Designing a minibinder against a Listeria booriae HTH crp-type domain-containing protein

The starting design is a helical minibinder of 78 residues: NKLRRELKEGMKYIEEYREKLKKLKEPKDAEKLFKESAKKVVEISPELSEQMGLTLFFQKEGAIARIEEENKKRKKRN

Its target is an HTH crp-type domain-containing protein from Listeria booriae, or possibly one domain of it: MNIEWRNRTFFGKQALEFSEEDKFFVIKKGIVEVQTKSGSVLTYLGVGDMVIANENLDFFARTALDLEETKIDLPLFPGYYDALLVERLDEYHYNAEARVSICLKKLAEKFGTNRDGEIQITPIFTQYDIANYCNLKREYISVLLRRMAGRKIIRMKPKPWAVPDMQALEQYISENGY

The two are predicted to dock like this:
């Protein structure tokens, strides 16, 4: 694996570069952002997830990473990305507020820590990240998050961001679907 | 709502495309179907076409891998 990924402190993000021989990796530590070529965030990968090198996707380290190269049969590969991509498309059934809520739910589930009676989201994510995930303008994300905070669906201050009640968040998502 | 109809039409097209891929026996036919389908999803939903196109691409890659594995097994039997 490229050693430079393991030796950097991340306050931003760093593109992962693969040789033609670098195909399949399992994340042992850290968080990887997956982008489409237009710059939209497709997903975030964490420990146990696979980074699969591909010319149609860009991968960014959001933290220090530990990646372990692995061999995988290609038939298993389409099942992983197929389900993810269909899920991301299905999210457009929901309105903007629900899609923001879905994004936050996923971050809390995958990168959250249960602390002080709430689920605290690792503090590396920004409103720009949510905007790129939802394909919405950052200014609109700010309005939506303020509204959600006023309803106690999410706690924005103090950092880290938190979800006080996952069931309440899930109910909020269902109420804001099309 | 326009986007909702586009999503429904696009998802139906992707399902039909997936079923067509399952029947293909040659990698070149999967590539041809993908190229035609990628153009079609742009027509169905310009807004969602990048994500729909990625879905088609990865499904095509899986179909090619399956076809190549099946061809190897068939030659071993002969």
């Amino acid at each position: 694996m490229n050693i430079e990924w393991r030796n950097r402190t991340f306050f931003g993000k760093q593109a992962l570069e693969f040789s033609e021989e670098d195909k399949f990796f399992v994340i042992k530590k850290g968080i990887v952002e997956v982008q489409t070529k237009s710059g939209s965030v497709l997903t975030y990968l964490g420990v146990g997830d696979m980074v699969i090198a591909n010319e149609n996707l860009d991968f960014f380290a959001r933290t220090a990473l530990d990646l372990e190269e692995t061999k995988i049969d290609l038939p298993l590969f389409p099942g992983y990305y197929d389900a993810l991509l269909v899920e991301r498309l299905d999210e457009y059934h929901y309105n903007a507020e629900a899609r923001v809520s879905i994004c936050l739910k996923k971050l809390a589930e995958k990168f959250g820590t249960n602390r002080d009676g709430e689920i605290q989201i690792t503090p590396i994510f920004t409103q720009y990240d949510i905007a790129n995930y939802c394909n919405l303008k950052r200014e609109y994300i700010s309005v939506l998050l303020r509204r959600m905070a006023g309803r106690k669906i999410i706690r924005m201050k103090p950092k880290p961001w938190a979800v006080p009640d996952m069931q309440a968040l899930e109910q909020y998502i269902s109420e804001n679907g099309y | 709502n326009k986007l909702r109809r586009e999503l429904k039409e696009g998802m139906k097209y992707i399902e039909e495309y997936r079923e067509k891929l399952k029947k293909l026996k040659e990698p070149k036919d999967a590539e041809k179907l993908f190229k035609e389908s990628a153009k079609k999803v742009v027509e169905i939903s310009p807004e969602l076409s990048e994500q729909m196109g990625l879905t088609l691409f990865f499904q095509k890659e899986g179909a090619i891998a399956r076809i190549e594995e099946e061809n190897k097994k068939r030659k071993k039997r002969n």

The binder's L7 and M11 in helix 1, L48 in a loop, and Q51 and M52 in helix 3 gather around target L89, Y92 and H93. Also in helix 3, L54 and F58 meet target L85, E50 hydrogen-bonds to target T36 and S38, and Q59 to target D82. All structures and outcomes here are computed, and none has been checked by experiment.

What happens when the starting design takes L7F, F57Y and A65Q?

Result: The modelled interaction gets stronger, and this mutant becomes the current lead. F7 keeps leucine's contacts with target L89, Y92 and H93, and its larger ring also reaches D90. In helix 3, Y57 stays against target N56, while Q65, replacing an alanine that hardly reached the target, meets P78 and hydrogen-bonds to the L74 backbone. Wider coverage may explain the gain, but no single change can be credited.

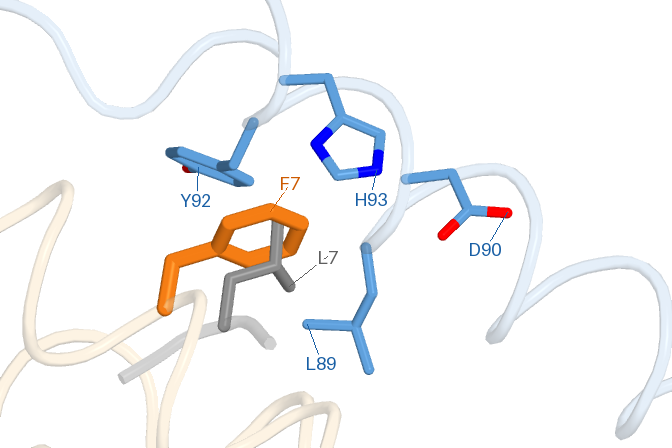
L7F beside target L89, D90, Y92 and H93, with the old side chain gray, the new one orange and target residues blue. Throughout, dashed lines are the polar contacts of just the one model drawn; the discussion ignores those that don't recur across predictions.

How does the current lead respond to Y4 in place of arginine (R4Y), together with T55V and Q59R?

Result: These changes are predicted to be advantageous and are carried forward. In helix 1, Y4 keeps target Y178 and adds H93. In helix 3, the nonpolar V55 touches target L85 and V86, where threonine touched L89, and R59 replaces a hydrogen bond to target D82 with a salt bridge. Any of these could contribute.

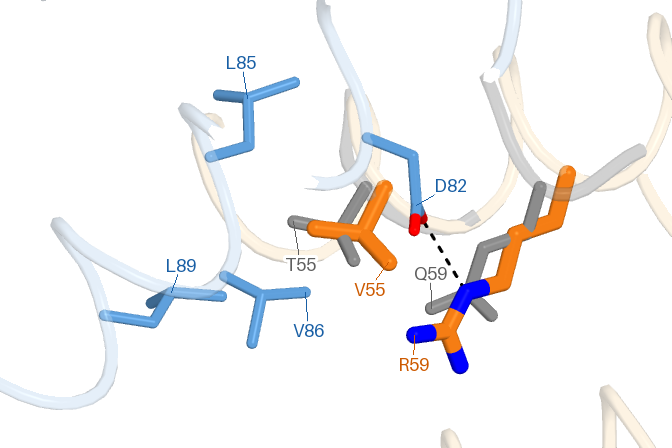
T55V and Q59R with target D82, L85, V86 and L89.

What follows from N1S, Y4R and F58Y?

Result: The mutant comes out far behind in the prediction. At the binder's tip, S1 loses asparagine's hydrogen bond to target Y178, and R4 gives up target H93. Y58 adds a hydrogen bond to target N54, but its hydroxyl may be awkward to accommodate near F77, P78, Y81 and L85.

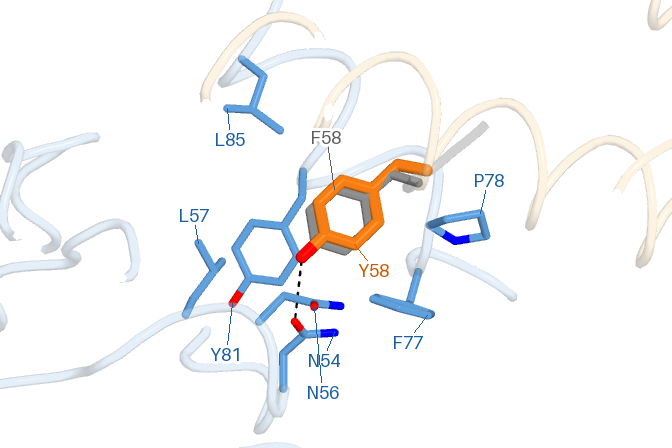
F58Y among target N54, F77, P78, Y81 and L85.

What does M52F do alone?

Result: It is expected to enhance affinity and joins the current lead. Both side chains rest against target L89, and a rigid ring plausibly fits that leucine better than flexible methionine. The gain comes even though binder L54 loses target N56 and binder V55 loses target V86.

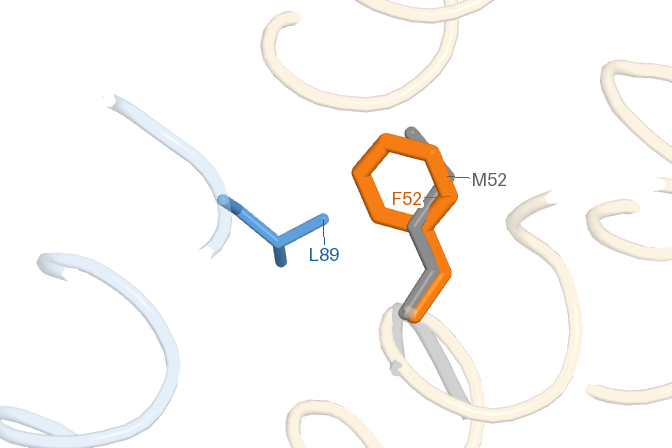
M52F next to target L89.

How does L3S, early in helix 1, fare?

Result: The change is predicted to be tolerated, with no clear gain, so the current lead stays. Serine loses leucine's contact with target Y92, while other contacts shift, including a new hydrogen bond from binder Y4 to target H93. The leucine appears dispensable.

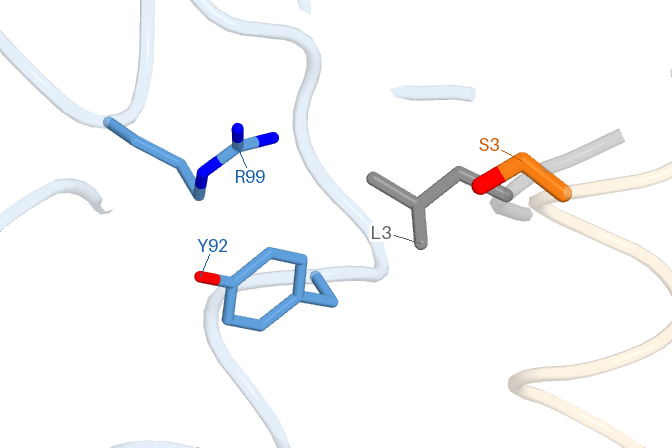
L3S with target Y92 and R99.

What is the effect of Y4W, R18N and Q65Y?

Result: The modelled interaction gets much weaker. W4 keeps target Y178 but loses H93, and Y65 touches target P75 instead of P78. In helix 1, R18 forms a salt bridge with target D82 that the short, neutral asparagine cannot replace, a plausible part of the cost.

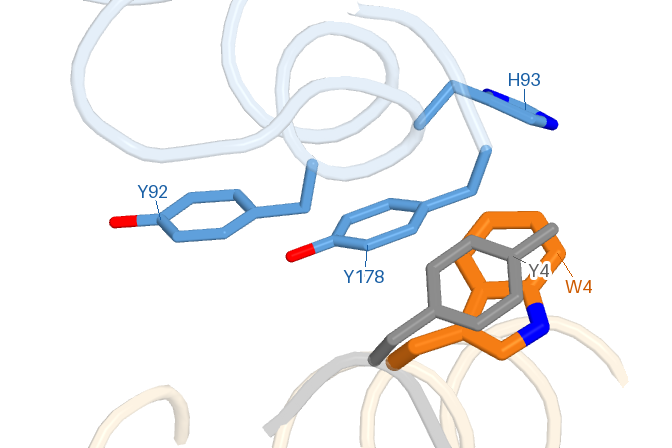
Y4W near target Y92, H93 and Y178.

What if F7Y adds a hydroxyl to the ring?

Result: Predicted affinity is about unchanged, and F7 stays. Tyrosine touches the same target residues and adds a hydrogen bond to D90. That bond may only repay the cost of taking both polar groups away from water.

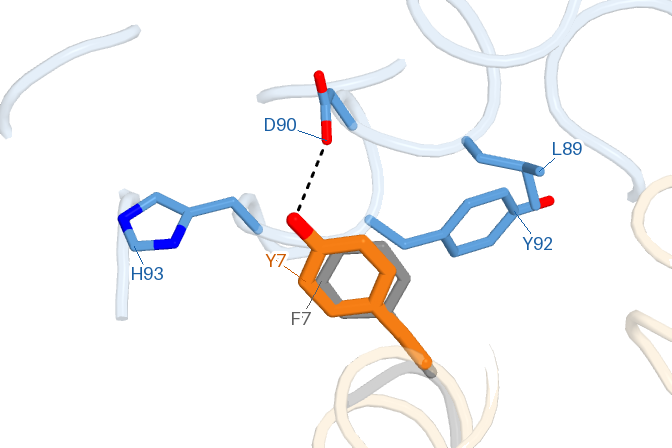
F7Y beside target L89, D90, Y92 and H93.

Where do Y4F, L48F and E50N leave the design?

Result: They are predicted to be severely damaging. The mutant cannot be placed reliably on the target, so its contacts are unknown. In the current lead, Y4 meets target H93 and Y178, L48 meets Y92, and E50 hydrogen-bonds to the target loop from T36 to S38. Disturbing any of these could be responsible.

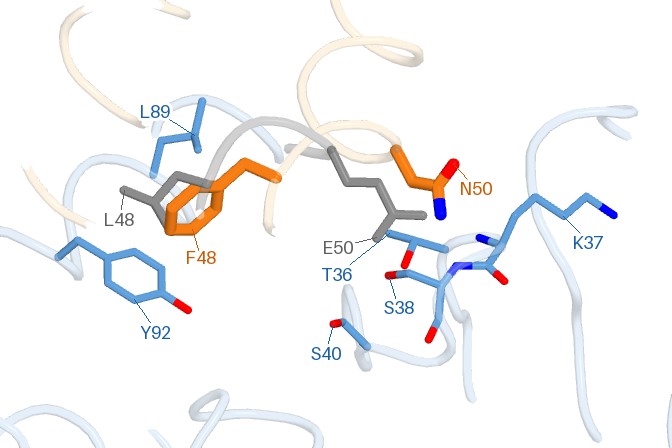
E50N and L48F with target T36, K37, S38, L89 and Y92.

How does E50N fare alongside L48I and Y57Q?

Result: This mutant is expected to be a much weaker binder. I48 still touches target Y92, and Q57 still hydrogen-bonds to target N56. N50, however, only grazes target S38, losing glutamate's hydrogen bonds to T36, S38 and the K37 and S38 backbone. A shorter, uncharged side chain probably serves these donors poorly, though E50N is never tested alone.

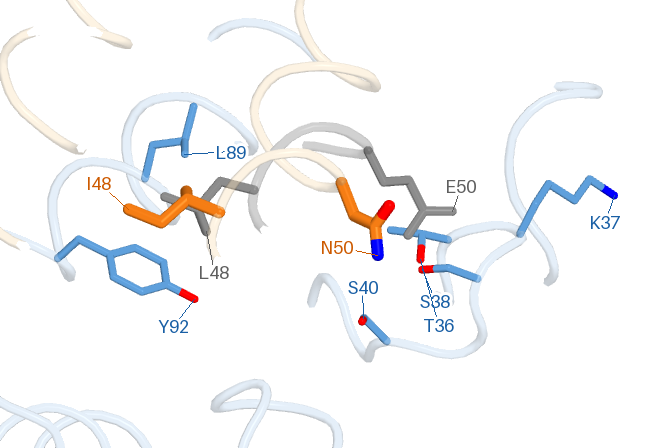
E50N and L48I with target T36, K37, S38, L89 and Y92.

What comes of L54M, F58Y and Q65M, all in helix 3?

Result: Together they are expected to reduce affinity sharply. M54 trades target T36 for L57, and M65 adds target L74. Y58 again hydrogen-bonds to target N54, while binder Y57 loses its hold on target N56. Both mutants carrying F58Y fall far behind, which casts suspicion on the hydroxyl without isolating it.

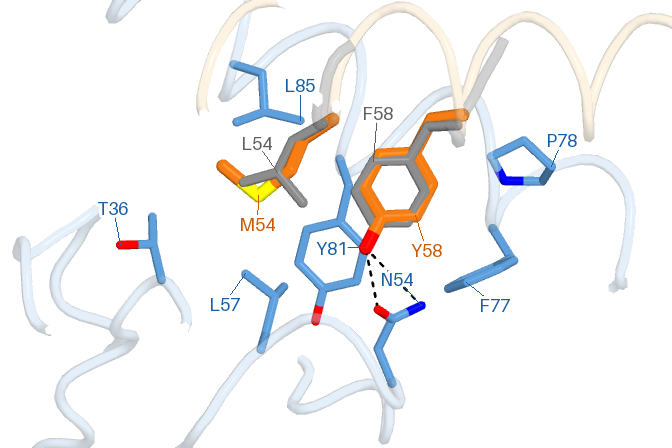
F58Y and L54M among target T36, N54, L57, Y81 and L85.

How do F7L, M11E and L48A affect the interface?

Result: The mutant falls far behind the current lead in the prediction. L7 loses target L89 and D90, though A48 still reaches Y92. E11 gives up methionine's contact with target L89 and hydrogen-bonds to H93, but brings its negative charge close to D90. Repulsion and thinner nonpolar coverage are both likely costs.

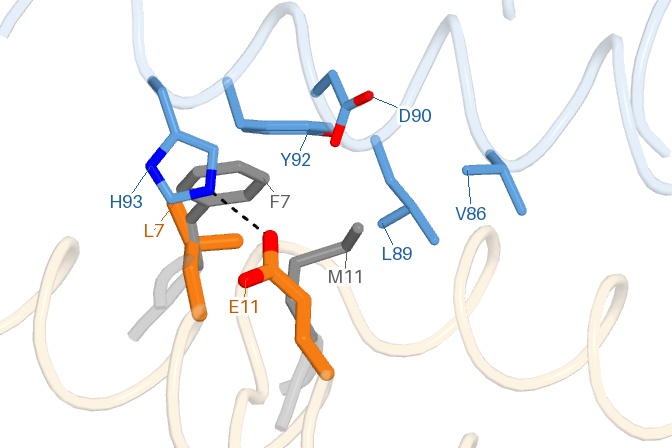
F7L and M11E with target V86, L89, D90, Y92 and H93.

What about L3E, F7Q and F52E?

Result: This combination is predicted to be highly damaging, and no dependable bound arrangement emerges. Nonpolar side chains that covered target L89 and Y92 become polar or charged, which probably leaves that surface without a suitable partner.

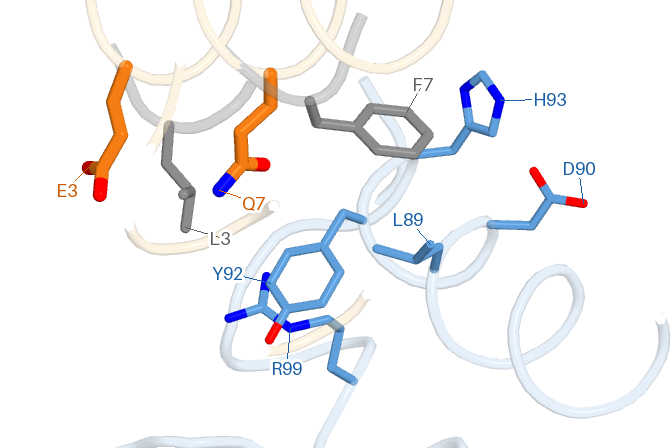
F7Q and L3E, with the mutant laid onto the earlier design's pose, near target L89, D90, Y92, H93 and R99.

What difference does Y57W make?

Result: It comes out about level in the prediction and is not adopted. Tryptophan loses the hydrogen bond to target N56 but still lies against that residue and also reaches E55. This target loop seems to accept either ring.

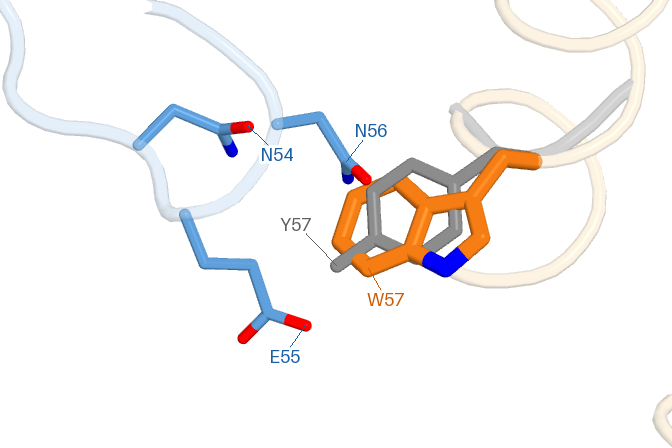
Y57W beside target N54, E55 and N56.

How does a mutant with F7L, R18H and Q65W compare?

Result: It is expected to be a weaker binder. L7 no longer reaches target D90, H18 loses the salt bridge to target D82, and W65 meets target P75 in place of P78. The cost may be shared among them.

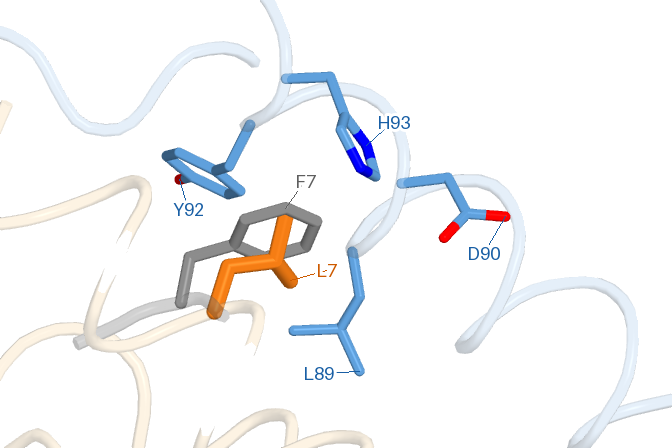
F7L with target L89, D90, Y92 and H93.

What happens with R18N, R59K and Q65Y?

Result: The modelled interaction becomes far weaker. K59 preserves a salt bridge to target D82, but N18 makes no lasting contact, and Y65 shifts from target P78 to P75. Every mutant that replaces R18 also puts an aromatic residue at binder position 65, so these effects cannot be separated.

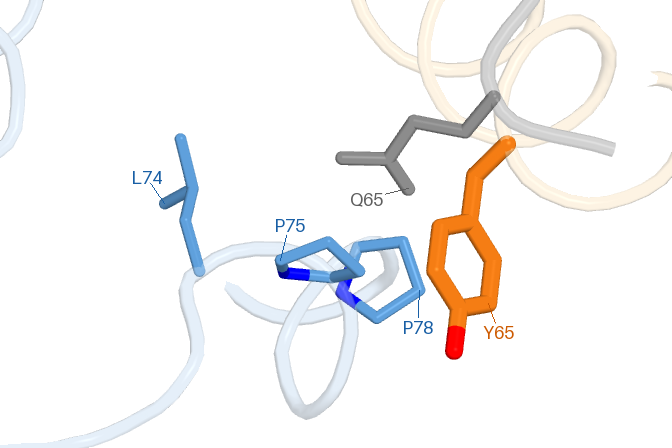
Q65Y near target L74, P75 and P78.

The best design overall carries R4Y, L7F, M52F, T55V, F57Y, Q59R and A65Q. It comes out far ahead of the start in the prediction, with a confidently modelled interface.

Its sequence is: NKLYREFKEGMKYIEEYREKLKKLKEPKDAEKLFKESAKKVVEISPELSEQFGLVLYFRKEGAIQRIEEENKKRKKRN

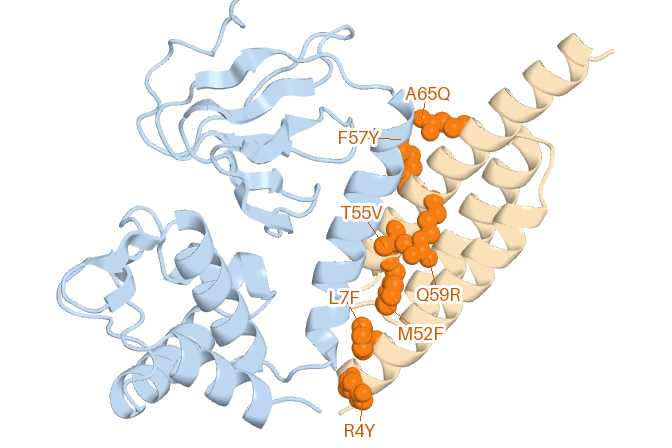
The final complex, with the target pale blue, the binder pale orange and side chains that differ from the start as orange spheres.

Against this target, the predictions favor nonpolar coverage of the helical surface around L85, L89 and Y92, supplied by binder F7, M11, L48, F52, L54, V55 and F58. Phenylalanine at 52 is the only gain shown in isolation. Binder position 7 accepts phenylalanine or tyrosine, 57 accepts tyrosine or tryptophan, and 3 tolerates serine.

Around that core, the favored design has Y4 against target H93 and Y178, E50 bonded to the target's T36 to S38 loop, R18 and R59 paired with target D82, and Q65 beside target P78. Judging from combined changes only, the predictions argue against acidic residues at binder positions 11 and 52, shortening E50 to asparagine, adding a hydroxyl to F58, and replacing R18 while putting a bulky ring at 65.